The binder covers a surface of a MutT/nudix family protein where strands and loops meet short helical stretches, mixing charged side chains with nonpolar patches. It is a helical minibinder of 64 residues.

Target sequence: MPPKHIISASCVVLNDENQILLIKSPLRGWEIPGGQIENGETIREGVIREVKEESGVDVELTEFCGVFQNTEHSIINNLFKGEYIGGQLTTSDESLEVGFFTYAEAMEKVTWGNFTERIRLCFSEKEKPFLISF

Starting binder sequence: MPPPTPAQLRRRRRRLEQVQRLLNRIRSGEMTIESFYDVMQDTFSALEVFLFLPHIERVLREMQ

Predicted starting complex, target first:
């Protein structure tokens, strides 16, 4: 049996005020949108679909930042930056909370795992694309 | 939220099966609950977590 990896993608979505789109997971707290790539879709298609499904936002991808490899669980996460280009936030009291937050607010709200560092690296001067294994 | 499309429903069924396989590994002792949540973070979307959490919580309670 060949080794199996899960391919996922996430996106730092920015609006015209350079605020970051976050989605509140009931289990994990605030996070950038993302999820698994389906058979037959490109990585870009998959992350655009996830942003739309989770937030109602239409995104245009502007940069491939890099790859975060979770070696313990065999997960390859592809990180992008993108721009809000349309759509309406889908928040309600009975669904996922979504919103745009300043960089400073996002860094306070995102606490699970190493996602704060993933966002920070996306905005850093580090040469892109990067590959970070952990 | 708009109603899911047939493609979304098929994807959600596949993802729930994936979650159930992970839960079965907890039941058999092959996976810890901590490892399960680590996998959930990196592989499942916030929307999927929202949709599947009642099932996850029910199954975990049944293991007690």
């Amino acid at each position: 049996m060949p080794p199996k990896h899960i391919i996922s993608a996430s996106c730092v979505v920015l609006n015209d005020e350079n605020q970051i789109l976050l989605i509140k997971s009931p289990l994990r707290g605030w996070e950038i949108p993302g999820g698994q790539i389906e058979n037959g879709e490109t990585i870009r298609e998959g992350v655009i679909r996830e942003v739309k499904e989770e937030s109602g936002v239409d995104v245009e991808l502007t940069e491939f930042c890099g790859v975060f490899q979770n070696t313990e669980h065999s997960i390859i996460n592809n990180l992008f930056k993108g721009e809000y280009i349309g759509g309406q936030l889908t928040t309600s009291d009975e669904s996922l909370e979504v919103g745009f937050f300043t960089y400073a607010e996002a860094m306070e709200k995102v606490t699970w795992g190493n996602f704060t560092e993933r966002i920070r690296l996306c905005f850093s001067e580090k040469e892109k694309p990067f590959l970070i294994s952990f | 939220m708009p109603p899911p499309t047939p493609a979304q429903l098929r994807r959600r069924r596949r993802r729930l099966e994936q979650v159930q396989r992970l839960l079965n590994r907890i039941r058999s002792g092959e996976m810890t609950i901590e490892s399960f949540y680590d996998v959930m973070q990196d592989t499942f979307s916030a929307l999927e977590v929202f949709l599947f959490l009642p099932h996850i919580e029910r199954v975990l309670r049944e293991m007690q």

All structures and binding outcomes here are computed, not measured. Each round changes the running best, initially the starting binder, and is judged against it.

Round 1. Are D to A at position 38 and S to N at position 45 tolerated without loss of affinity?

Result: No, predicted affinity falls sharply, and the model cannot place the binder reliably. The binder's D38 only grazes target H73, while its S45, in the loop between helices 2 and 3, rests against target E54. Asparagine may crowd that spot, though either change could be responsible.

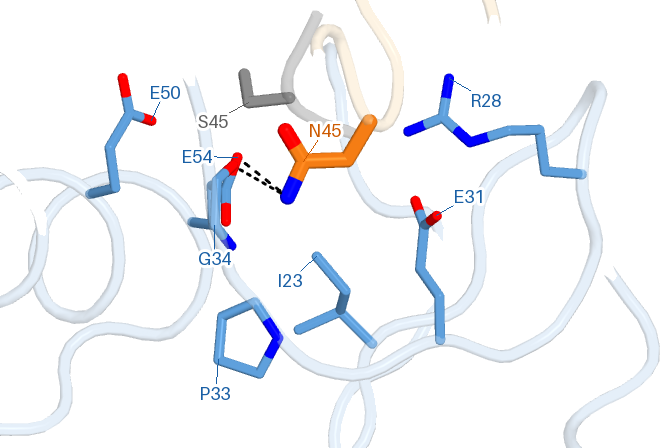
S to N at position 45 near target R28, E50 and E54, with the old side chain gray, the new one orange and target residues blue. The close-ups each come from a single predicted structure, whose polar contacts are dashed; the description keeps to bonds found in a majority of the models.

Round 2. True or false: Y to H at position 37 with S to I at position 45 changes binding very little.

Result: False; predicted binding deteriorates greatly, with no dependable pose. Histidine offers less surface than the binder's Y37, which lies against target L27, and isoleucine would bring nonpolar bulk beside acidic target E54. Both could hurt.

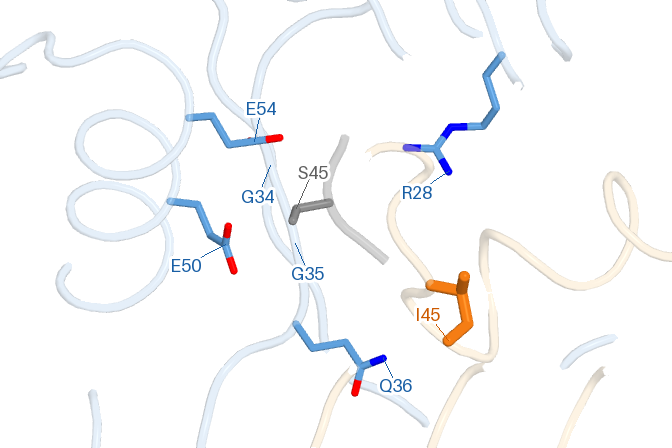
S to I at position 45, overlaid on the earlier pose, near target R28, Q36 and E54.

Round 3. What verdict would you give F to T at position 44 with S to L at position 45?

Result: Unfavourable; predicted binding drops steeply and the placement is uncertain. The binder's F44 hydrogen-bonds to target R28 through its backbone, which threonine might reshape. Every larger residue tried at position 45 accompanies a severe loss, suggesting little room, although none is tested alone.

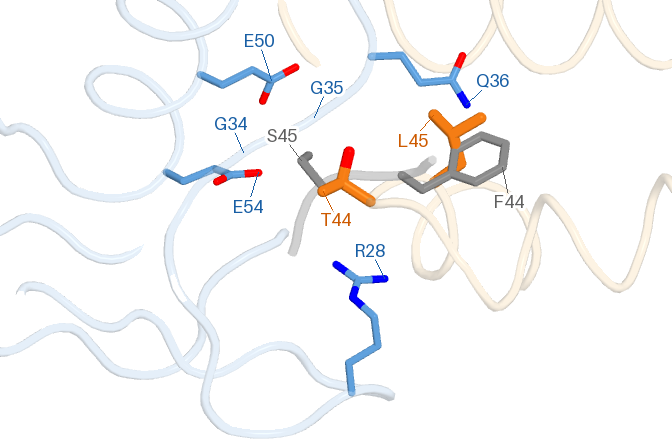
F to T at position 44 and S to L at position 45, near target R28, Q36 and E54.

Round 4. In the model, does R to Q at both positions 11 and 15 tighten or loosen the complex?

Result: It loosens the modelled complex. These arginines on the binder's first helix form salt bridges, R11 with target E53 and R15 with target E38. Both glutamines hydrogen-bond to target E38, probably a poor substitute for charge pairing.

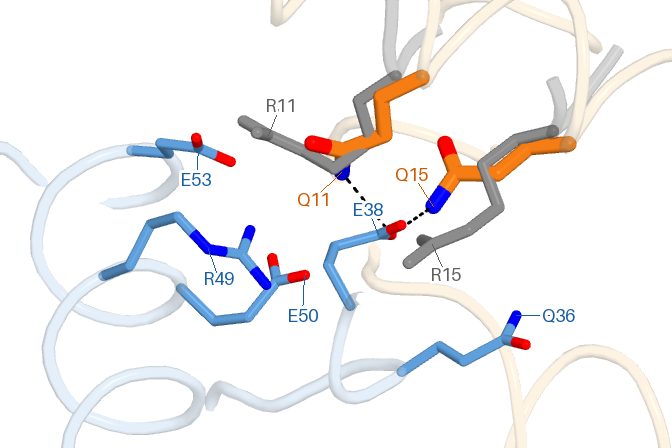
R to Q at positions 11 and 15, near target E38, R49 and E53.

Round 5. Does combining M to S at position 1, Q to E at position 41 and L to Y at position 53 enhance binding?

Result: Yes, it enhances predicted binding, and becomes the running best. Position 41, on helix 2, stays against target W112 and F115, trades a hydrogen bond to the W112 backbone for one to N114, and gains a salt bridge with target R118. The binder's Y53 extends from target P26 to L27, while position 1 makes no lasting contact. The new charge pair and wider packing are both plausible contributors.

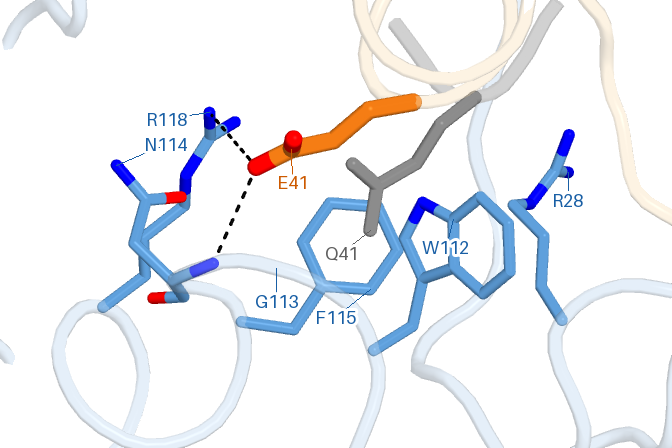
Q to E at position 41, near target W112, N114, F115 and R118.

Round 6. Classify R to E at position 11 as affinity-enhancing, affinity-reducing or neutral.

Result: Strongly affinity-reducing in the prediction, with no trustworthy pose. The arginine pairs with target E53 and lies against target E38. Glutamate would face both acids, and their repulsion likely outweighs any attraction to nearby target R49.

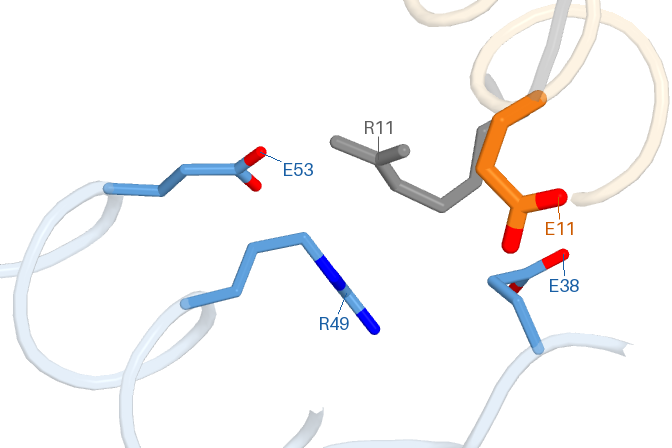
R to E at position 11, overlaid on the earlier pose, near target E38, R49 and E53.

Round 7. Are R to K at position 11, A to L at position 46 and I to L at position 56 tolerated?

Result: No, much predicted affinity is lost, along with a reliable pose. Lysine keeps the charge, and position 56 has no regular target contact. Suspicion therefore falls on the binder's A46, tucked among target I23, S25, E31 and L96, where leucine may not fit.

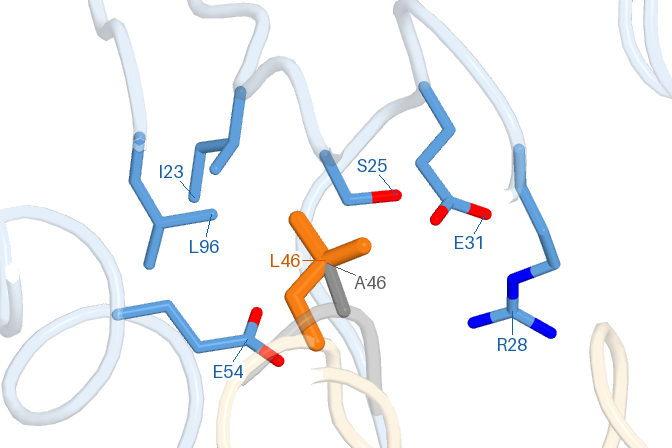
A to L at position 46, among target I23, S25, E31 and L96.

Round 8. True or false: Y to H at position 53 changes binding very little.

Result: True, as predicted here. Histidine on helix 3 covers target P26 and L27 as tyrosine does, so either ring seems adequate. The running best keeps tyrosine.

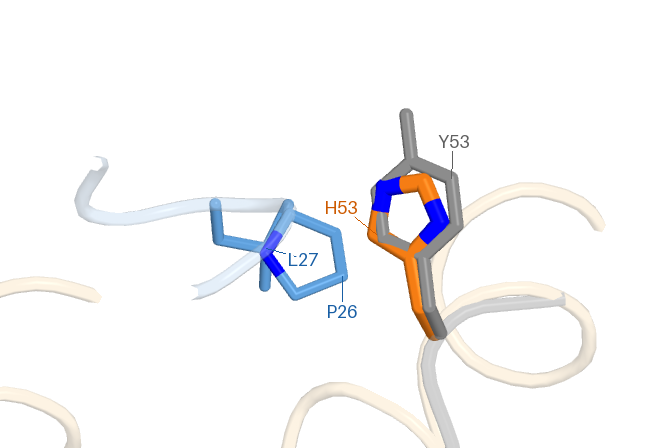
Y to H at position 53, beside target P26 and L27.

Round 9. What verdict would you give V to I at position 39 with T to V at position 43?

Result: Favourable; predicted binding goes up, and both changes are kept. The binder's I39 still leans on target H73. Its V43 retains contact with target I6 and Q36 and also reaches I75. Swapping threonine's hydroxyl for a methyl plausibly suits those isoleucines, though I39 may share the credit.

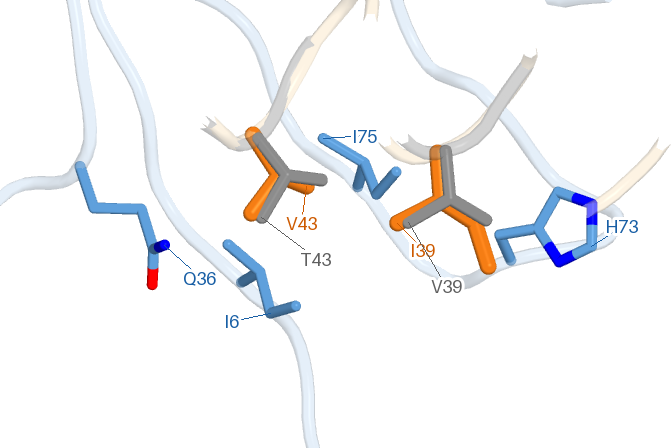
T to V at position 43 and V to I at position 39, near target I6, Q36, H73 and I75.

Round 10. Do R to I at position 15, Q to H at position 18 and F to I at position 50 tighten or loosen the complex?

Result: They loosen the modelled complex. Position 15 loses its salt bridge to target E38, and position 18 its hydrogen bond to target Q36. The binder's I50 still meets target P26, S95 and L96, so the lost polar links are the likelier cause.

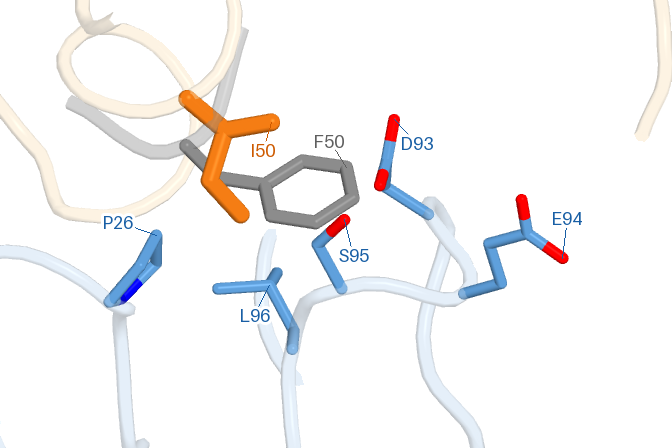
F to I at position 50, near target P26, S95 and L96.

Round 11. Does F to A at position 50 enhance binding?

Result: Yes, predicted binding improves, giving a new running best. Alanine keeps contact with target P26 and L96 but leaves E94 and S95, while the binder's L47 now reaches target S92. Removing the ring may let helix 3 settle more comfortably against this target loop.

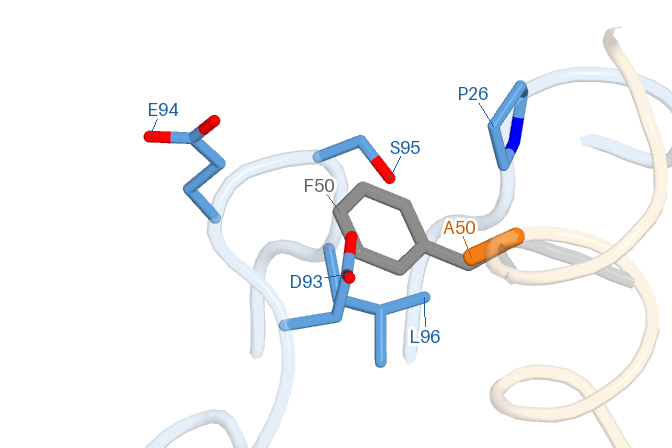
F to A at position 50, near target P26, E94, S95 and L96.

Round 12. How would you classify R to E at position 14, M to F at position 40 and L to T at position 47 together?

Result: Affinity-reducing, by prediction. Position 14 turns a salt bridge with target E38 into a likely repulsion. The binder's F40 keeps methionine's contacts with target L27 and R28. Its T47 hydrogen-bonds to target S92 but no longer touches target E53 or L96.

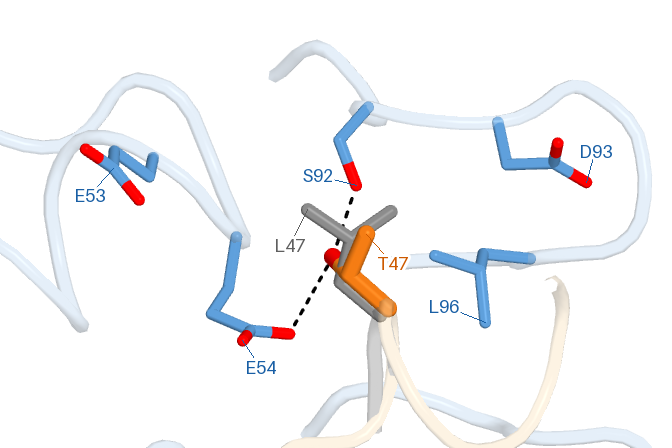
L to T at position 47, near target E53, S92 and L96.

Round 13. Are D to E at position 38, M to F at position 40 and L to T at position 47 tolerated?

Result: No, predicted affinity declines. The binder's E38 gains a hydrogen bond to target H73 but remains near acidic target E72. Positions 40 and 47 behave as before, and the binder's D42 loses its backbone hydrogen bond to target S8, hinting that helix 2 shifts.

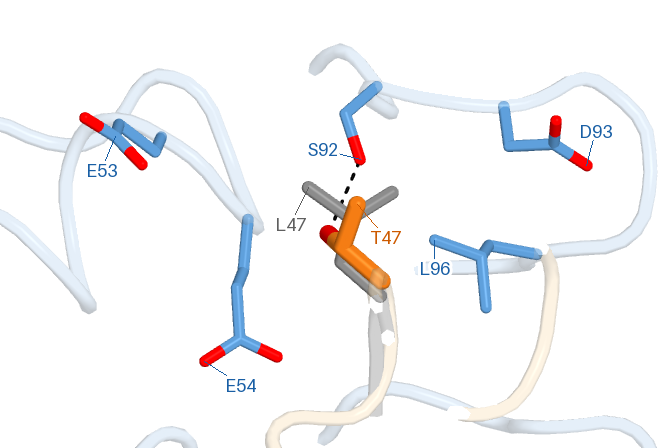
L to T at position 47, with target E54, S92 and D93.

Round 14. True or false: E to A at position 17, L to T at position 47 and M to V at position 63 together change binding very little.

Result: True; predicted binding holds level, and the running best stands. Positions 17 and 63 have no persistent target contact, and the binder's T47 again bonds to target S92. Threonine thus looks tolerable, pointing to the accompanying changes in rounds 12 and 13, perhaps their shared F40.

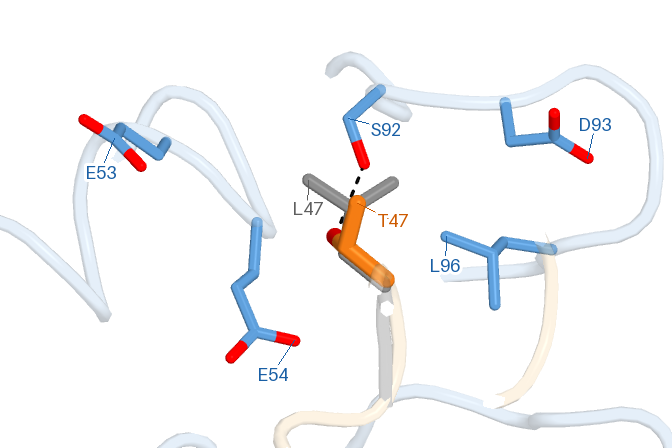
L to T at position 47, beside target S92, D93 and L96.

Round 15. What verdict would you give R to T at position 14, R to Y at position 15 and V to L at position 43?

Result: Unfavourable; predicted binding goes down. Both salt bridges to target E38 disappear, although the binder's Y15 still touches target Q36. Its L43 keeps target I6 and I75, so the missing charges seem the better explanation.

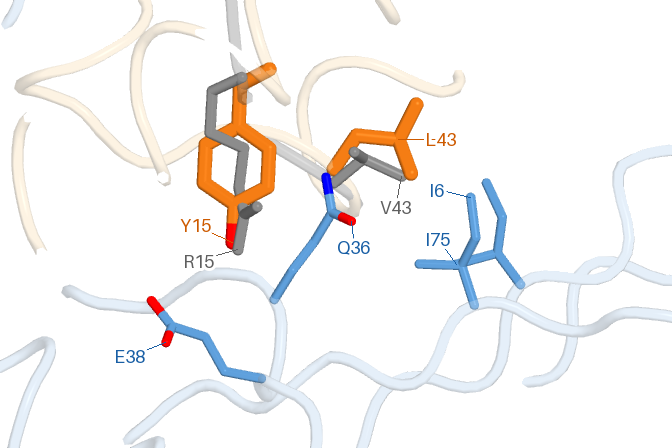
V to L at position 43 and R to Y at position 15, near target I6, Q36, E38 and I75.

Round 16. Does Q to T at position 18 with F to Y at position 44 tighten or loosen the complex?

Result: It loosens the modelled complex. The shorter threonine loses the hydrogen bond to target Q36, a plausible cause. The binder's Y44 preserves the backbone bond to target R28, though its added hydroxyl cannot be cleared of blame.

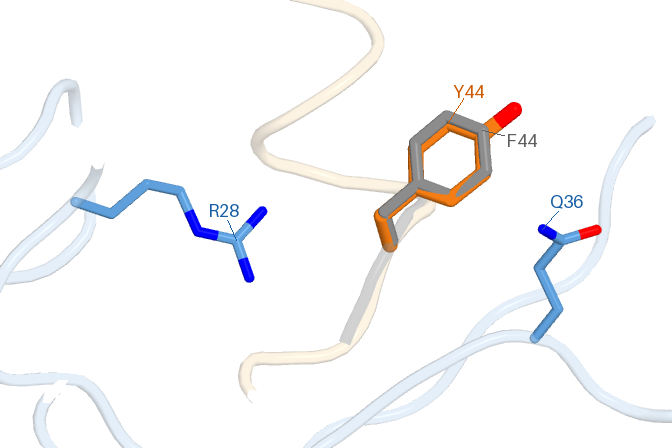
F to Y at position 44, near target R28 and Q36.

The best design overall comes from round 11 and also carries the changes from rounds 5 and 9. It has a confidently modelled interface and is predicted to bind far better than the start.

Final binder sequence: SPPPTPAQLRRRRRRLEQVQRLLNRIRSGEMTIESFYDIMEDVFSALEVALFYPHIERVLREMQ

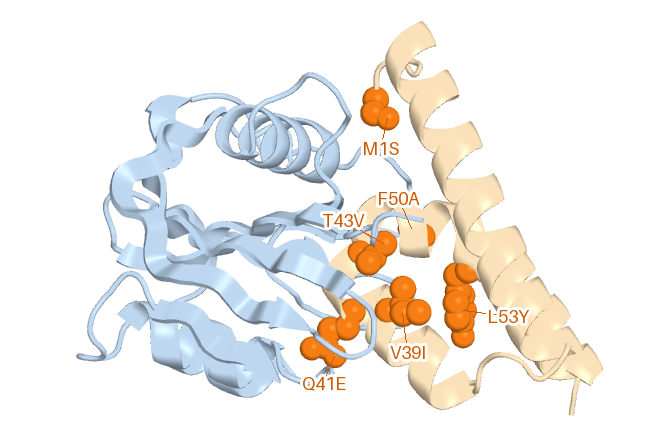
The final complex, target pale blue and binder pale orange, with side chains that differ from the start as orange spheres.

What does this target want from a binder? On helix 1, the predictions favour arginines at positions 11, 14 and 15, facing target E53 and E38, and glutamine at 18 for target Q36. On helix 2, they favour glutamate at 41 by target N114 and F115, with nonpolar I39 and V43 against target H73, I6 and I75. The binder's D42, never varied, pairs with target R118.

Further along, they favour small residues at binder positions 45, 46 and 50, and accept leucine or threonine at 47 and tyrosine or histidine at 53. They argue against acids at 11 or 14 and extra bulk at 45 or 46, though only positions 11, 50 and 53 are tested by single changes.